# Nanobody swaps against phosphopantetheine adenylyltransferase

The target is phosphopantetheine adenylyltransferase from a Clostridiaceae bacterium.

Target sequence: MQKKRKWLYSGTFDPFTTGHLDIAVRAAKKCDQLVIAVLEKPDYKTVFSTEERYEMVLLATASYDNIEVIKFDGLLADTYYKVSADAIVRGLRNGIDLDYEIPMATINQKLNQDIETIFLISRSELSHISSSNVRELGRLGENFLDMVPECNLTQVKKKFVKLRQDKL

Starting nanobody, numbered sequentially along its chain: QVQLQESGGGLVQAGGSLRLSCAASGFEFSAYLLGWYRQAPGKEREFVAAIAGEVLTKYADSVKGRFTISRDNAKNTVYLQMNSLKPEDTAVYYCAAKGYRGYGIYRYWGQGTQVTVSS

Folding the sequences together gives this model.
Amino acid sequence: MQKKRKWLYSGTFDPFTTGHLDIAVRAAKKCDQLVIAVLEKPDYKTVFSTEERYEMVLLATASYDNIEVIKFDGLLADTYYKVSADAIVRGLRNGIDLDYEIPMATINQKLNQDIETIFLISRSELSHISSSNVRELGRLGENFLDMVPECNLTQVKKKFVKLRQDKL
Amino acid sequence: QVQLQESGGGLVQAGGSLRLSCAASGFEFSAYLLGWYRQAPGKEREFVAAIAGEVLTKYADSVKGRFTISRDNAKNTVYLQMNSLKPEDTAVYYCAAKGYRGYGIYRYWGQGTQVTVSS
């Protein structure tokens, strides 16, 4: 019986971007099942609630049969074990990402020595896209059209309109 | 026991409309992504539409502007309003639900309902 490979792709996704979607879709082509895990309670205040972030990821990936989405709380290393993942997938846009991601991968491996982390290099045309950039442009009232999956664009726009009205 | 039961299929002339319904039971309906997929003879099942939460919707490019997905959580029912139907829309339409509980991931399918669009 051939072993089924399951990869775990985690993040806060505040919001989920076209860069994240590209990584997820490419990872899903390299494994049998991709589980995207949305962090419930990050260390900082998010623009989008946990349910909003989860629903946007779930909808953006709905057309892919081997992508599944969950929420998680606590350590990623524990979630890795509980979903029986064979690898963690991360995207790299630049060397700054690498400086952050290697220490994080090392910490996860110390928590569970079986953890392997796989990196996918962002496509050059998407390397400028990040949740931080979407949030910054949104707060300024600027266009982030190509940075957010089309199906989520209206809700993301509405959130920033509301935040600007509320002076948050 | 989870059940998804489609209804509303049938034969319709091109340009016509149909409304599909899918009644659900056996899971927490409001927590799941609800969707419609279709399969024409000799082709792979393809995505048609999905709704997350109350208002987030996604449509395949081939149906945008013609089809509308909606849900009624009080009735545990998801709908697909299909307008301006074309012969290419002829297929078996399946209702689907996707979600998770704990670390278990669940995807459920209905039995399908036939939609036939005559020219």

Every structure and binding effect described here is computed, not measured.

## Mutant 1

What do the nanobody swaps Ala50Phe in CDR2 and Tyr103Glu in CDR3 do?

Prediction: They are very harmful, and the starting design remains the current lead. Ala50 grazes target Leu59 and Ala62, while Tyr103 rests against target Ile70, Thr79, Lys82 and Val83. The mutant cannot be placed reliably, so its contacts offer no explanation.

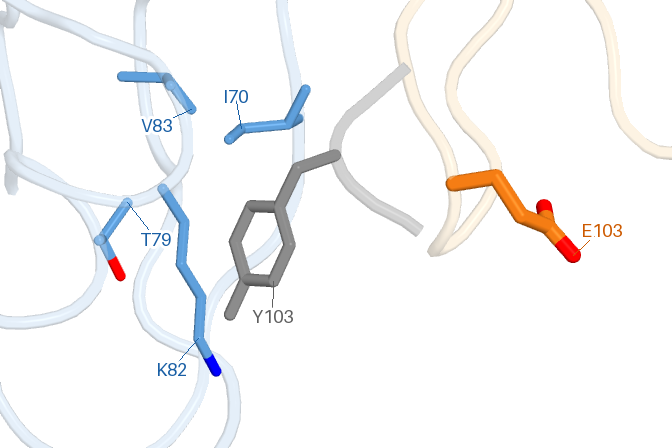
Tyr103Glu overlaid on the starting pose, with the old side chain gray, the new one orange, and target Ile70, Thr79, Lys82 and Val83 blue. Dashes in these pictures mark polar contacts in a single prediction; the text counts only contacts that most of the models share.

## Mutant 2

How does the nanobody take Leu56Val in CDR2 with Tyr100Met in CDR3?

Prediction: The pair is very harmful. Leu56 touches target Glu55, Met56, Leu59 and Gln155; the shorter valine reaches only Leu59. Tyr100 lies against target Tyr54, Ile70 and Lys71 and hydrogen-bonds to the Lys71 backbone; methionine keeps only Ile70. Thinner packing at both sites is a likely cause.

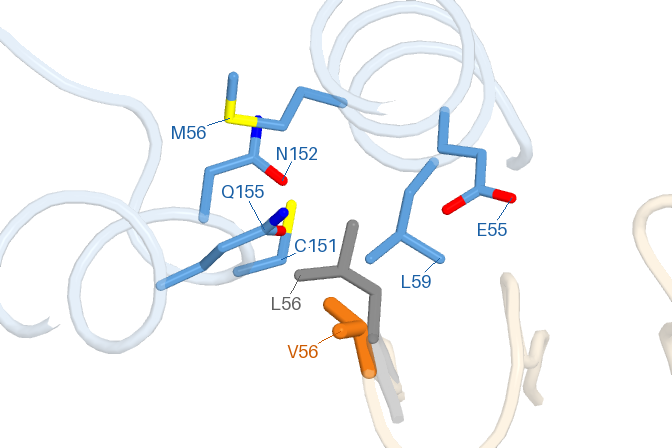
Leu56Val beside target Glu55, Met56, Leu59 and Gln155.

## Mutant 3

What follows from Tyr103Phe and Arg107Leu, both in CDR3?

Prediction: A strongly harmful effect is expected. Phenylalanine retains tyrosine's contacts except target Thr79. Uncharged leucine cannot replace Arg107's salt bridge to target Glu68 and finds no lasting partner, which may be the greater loss.

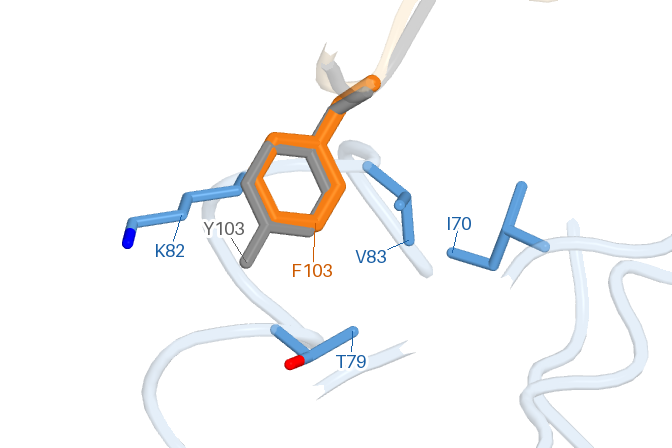
Tyr103Phe with target Ile70, Thr79, Lys82 and Val83.

## Mutant 4

How do Ala50Trp and Tyr100Gln fare?

Prediction: Together they are very harmful. Glutamine preserves the bond to the target's Lys71 backbone but packs only against Ile70. Tryptophan meets target Ala62, while nanobody Leu33 loses target Leu59 and Ala62, and framework Tyr37 loses its bond to the Ala62 backbone. Bulk at position 50 may push these neighbours away.

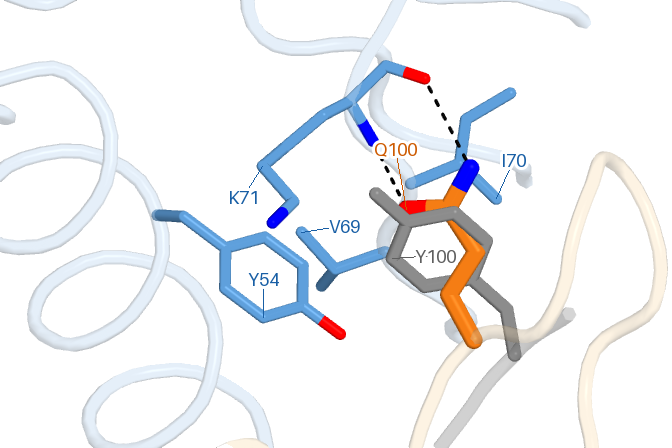
Tyr100Gln with target Tyr54, Ile70 and Lys71.

## Mutant 5

What about Thr57Tyr in CDR2 with Tyr100Leu?

Prediction: The combination is highly harmful. Position 57 only brushes target Leu59 and Cys151 either way. Leucine keeps Tyr100's packing partners but lacks its hydrogen bond, and nanobody Ala52, Leu56 and Tyr103 lose some packing. Hydrophobic contact alone may be insufficient at position 100.

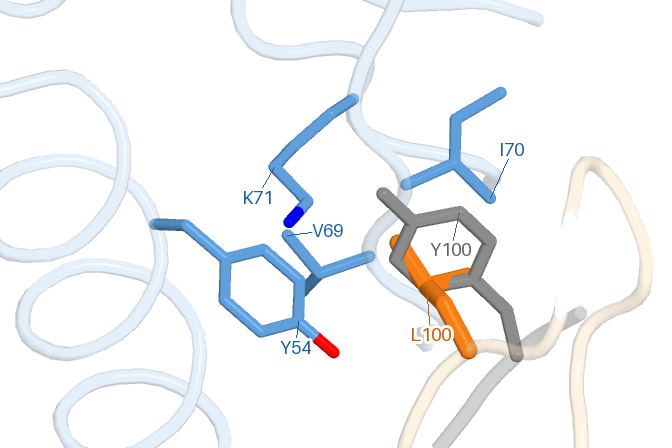
Tyr100Leu beside target Tyr54, Ile70 and Lys71.

## Mutant 6

What happens with Ala52Val and Leu56Asn in CDR2?

Prediction: The pair is helpful, and this mutant becomes the current lead. Valine sits against target Glu55 and Leu59, as alanine does. Asparagine trades leucine's broad packing for a hydrogen bond to target Gln155. A fuller fit against the helix, the new polar bond, or both could explain the gain.

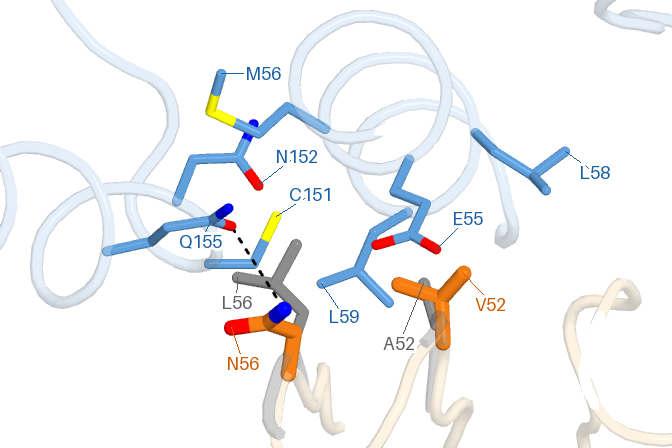
Ala52Val and Leu56Asn with target Glu55, Met56, Leu59 and Gln155.

## Mutant 7

How does the current lead respond to Leu33Phe in CDR1 with Tyr100Met?

Prediction: These swaps are very harmful. Both keep their packing partners, which for position 33 are target Leu58, Leu59 and Ala62. However, hydrogen bonds from nanobody positions 98, 100 and 107 to the target backbone at Ile67, Lys71 and Asp65 disappear, suggesting a less securely anchored CDR3.

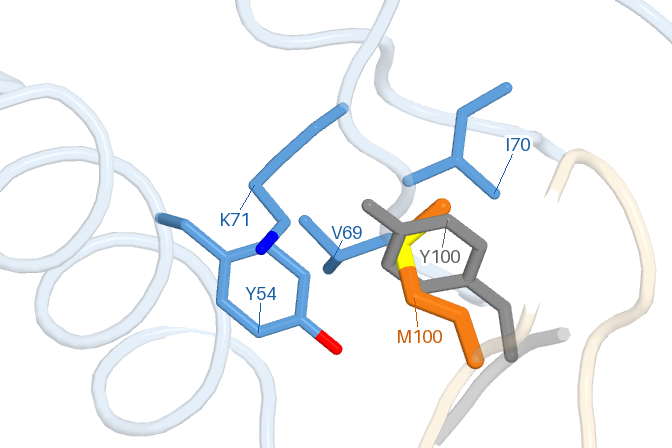
Tyr100Met with target Tyr54, Ile70 and Lys71.

## Mutant 8

What do Gly53His in CDR2 and Arg107Tyr bring?

Prediction: Their effect is strongly harmful. Histidine hydrogen-bonds to target Glu55, which glycine hardly reaches. Tyrosine gives up arginine's salt bridge to target Glu68 and its bond to the Asp65 backbone, and nanobody Tyr103 loses target Ile70 and Thr79. The CDR3 losses appear to outweigh the new bond.

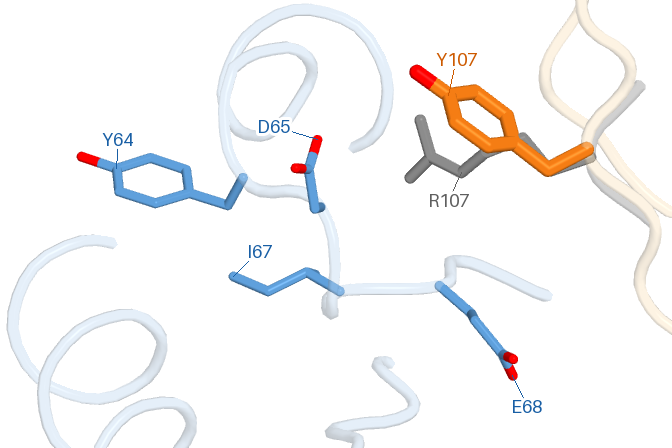
Arg107Tyr near target Asp65 and Glu68.

## Mutant 9

What comes of Lys58Val in CDR2 with Tyr103Asp?

Prediction: The pair is harmless, roughly matching the current lead, and is not carried forward. Valine keeps lysine's packing against target Leu59 and Cys151 but drops its hydrogen bonds to Ala60 and Ser63. Aspartate makes no lasting contact, while nanobody Tyr100 gains a backbone bond to target Tyr54. The contacts do not explain why so much loss is tolerated.

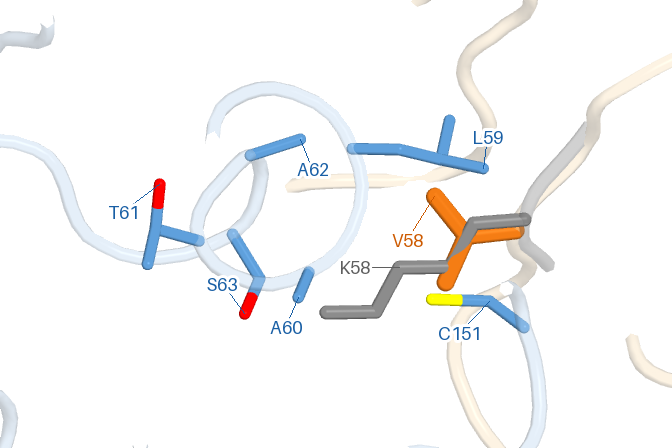
Lys58Val with target Leu59, Ala60, Ser63 and Cys151.

## Mutant 10

How does Gly53Arg combine with Lys98Thr in CDR3?

Prediction: The result is very harmful. Arginine forms a salt bridge with target Glu55. Lys98 lies against target Leu58 and Glu68 and bonds to the Ile67 backbone, whereas the shorter threonine merely skims Leu58. Nanobody Arg107 also loses its salt bridge, again suggesting a loosened CDR3.

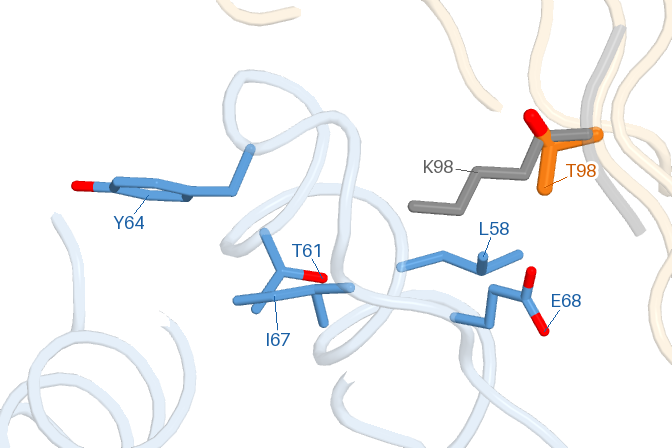
Lys98Thr beside target Leu58, Ile67 and Glu68.

## Mutant 11

What is the effect of Val52Trp with Tyr100Val?

Prediction: It is harmful. Tryptophan leaves target Leu59, spreads over Tyr54, Glu55 and Leu58, and hydrogen-bonds to Glu55. Valine at position 100 loses target Lys71 entirely, and nanobody Leu33 loses target Ala62. The added helix contact apparently cannot compensate.

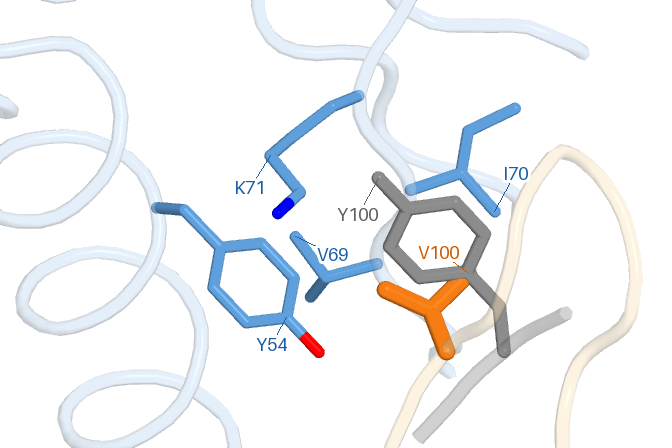
Tyr100Val with target Tyr54, Ile70 and Lys71.

## Mutant 12

How do Ala50Leu and Lys58His affect the current lead?

Prediction: They are severely harmful. Both original residues sit by target Leu59, but the mutant yields no trustworthy pose to compare. Crowding at position 50 would fit the phenylalanine and tryptophan results, though none of these swaps is tested alone.

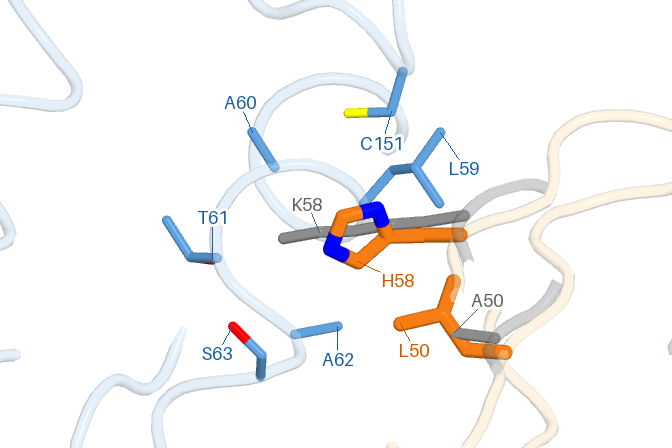
Ala50Leu and Lys58His with target Leu59, Ala62, Ser63 and Cys151.

## Mutant 13

What about Gly53Asp with Ile105Glu in CDR3?

Prediction: This pairing is very harmful. Aspartate loses glycine's faint contact with target Glu55. Ile105 touches target Val35, Glu68 and Ile70; glutamate gains hydrogen bonds to that strand region but puts a negative charge beside Glu68, whose salt bridge with nanobody Arg107 disappears. Charge repulsion is a plausible cause.

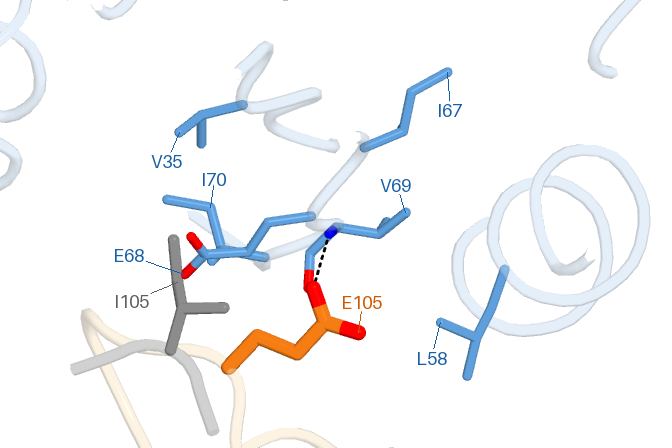
Ile105Glu among target Val35, Glu68, Val69 and Ile70.

## Mutant 14

What do Tyr103Glu and Ile105Lys do together?

Prediction: They are highly harmful. Glutamate finds no stable partner, and lysine touches only target Glu68, without forming a salt bridge. Nanobody Tyr100 gains a backbone bond to target Tyr54 but loses Lys71, and nanobody Arg107 loses target Asp65. Opposite charge alone seems a poor substitute for isoleucine's hydrophobic fit.

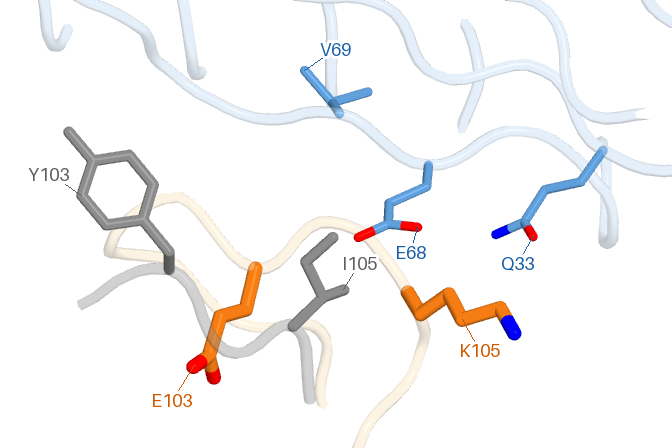
Tyr103Glu and Ile105Lys near target Gln33, Glu68 and Val69, with the old nanobody overlaid on the new pose.

## Mutant 15

How does Leu33Phe fare alongside Ile105Val?

Prediction: The swaps are harmful. Phenylalanine keeps target Leu58 and Ala62 but loses Leu59, and valine retains only target Glu68. Nanobody Lys58 also loses its bond to target Ser63. Both sites stay hydrophobic, so shape probably matters too.

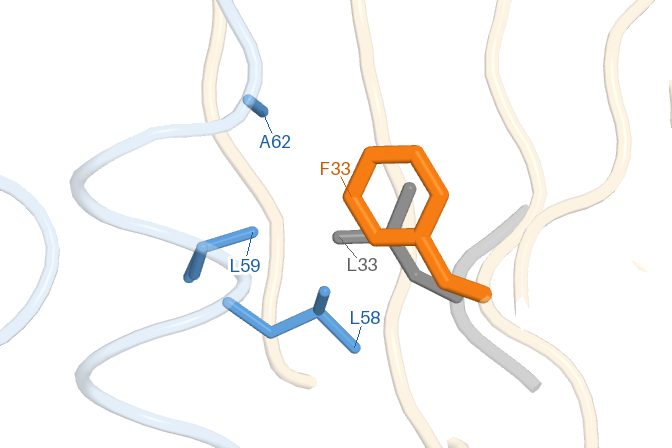
Leu33Phe with target Leu58, Leu59 and Ala62.

## Mutant 16

What follows from Lys58Asn with Tyr106Leu in CDR3?

Prediction: The effect is helpful, making this mutant the current lead. Asparagine still touches target Leu59 and Cys151, and bonds to the Leu59 backbone in place of Ala60 and Ser63. Position 106 has no persistent target contact before or after, and nanobody Ile105 loses target Ile70. The short amide may suit the helix better, but either swap could be responsible.

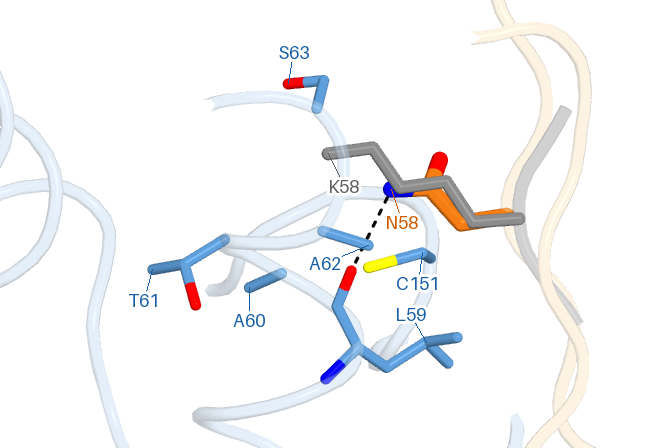
Lys58Asn with target Leu59, Ala60, Ser63 and Cys151.

## What this target wants from a binder

The best design is mutant 16, carrying Ala52Val, Leu56Asn, Lys58Asn and Tyr106Leu. It is predicted to be far better than the start, with a confidently modelled interface.

Final nanobody: QVQLQESGGGLVQAGGSLRLSCAASGFEFSAYLLGWYRQAPGKEREFVAAIVGEVNTNYADSVKGRFTISRDNAKNTVYLQMNSLKPEDTAVYYCAAKGYRGYGILRYWGQGTQVTVSS

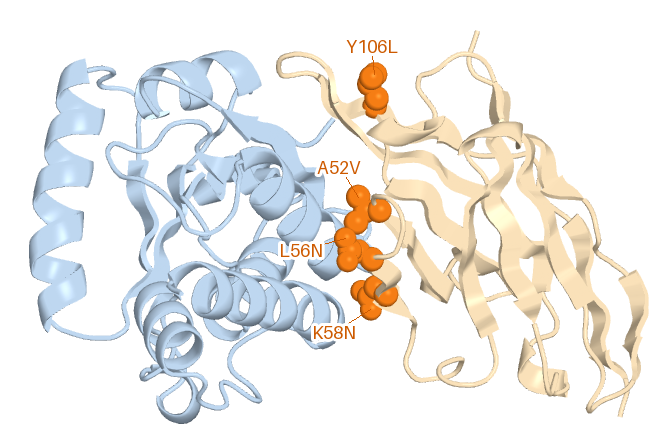
The final complex, with the target pale blue, the nanobody pale orange and the swapped side chains as orange spheres.

Around the target helix bearing Leu58, Leu59 and Ala62, the predictions favor modest hydrophobic side chains at nanobody Leu33 and Val52, with asparagines at 56 and 58. Framework Tyr37 and Phe47 hold target Ala62, and framework Lys64 pairs with target Glu150.

Along the target strand from Ile67 to Lys71, they favor a CDR3 with Lys98 reaching the backbone, aromatic Tyr100, hydrophobic Ile105 and positive Arg107 facing target Glu68. Nanobody Tyr103 adds packing, though its loss is tolerated alongside Lys58Val.

The predictions discourage bulk at nanobody position 50, replacing Tyr100, charge at 105, and trading CDR3's polar anchors for contacts with target Glu55. All swaps come in pairs, so these single-position preferences remain inferences.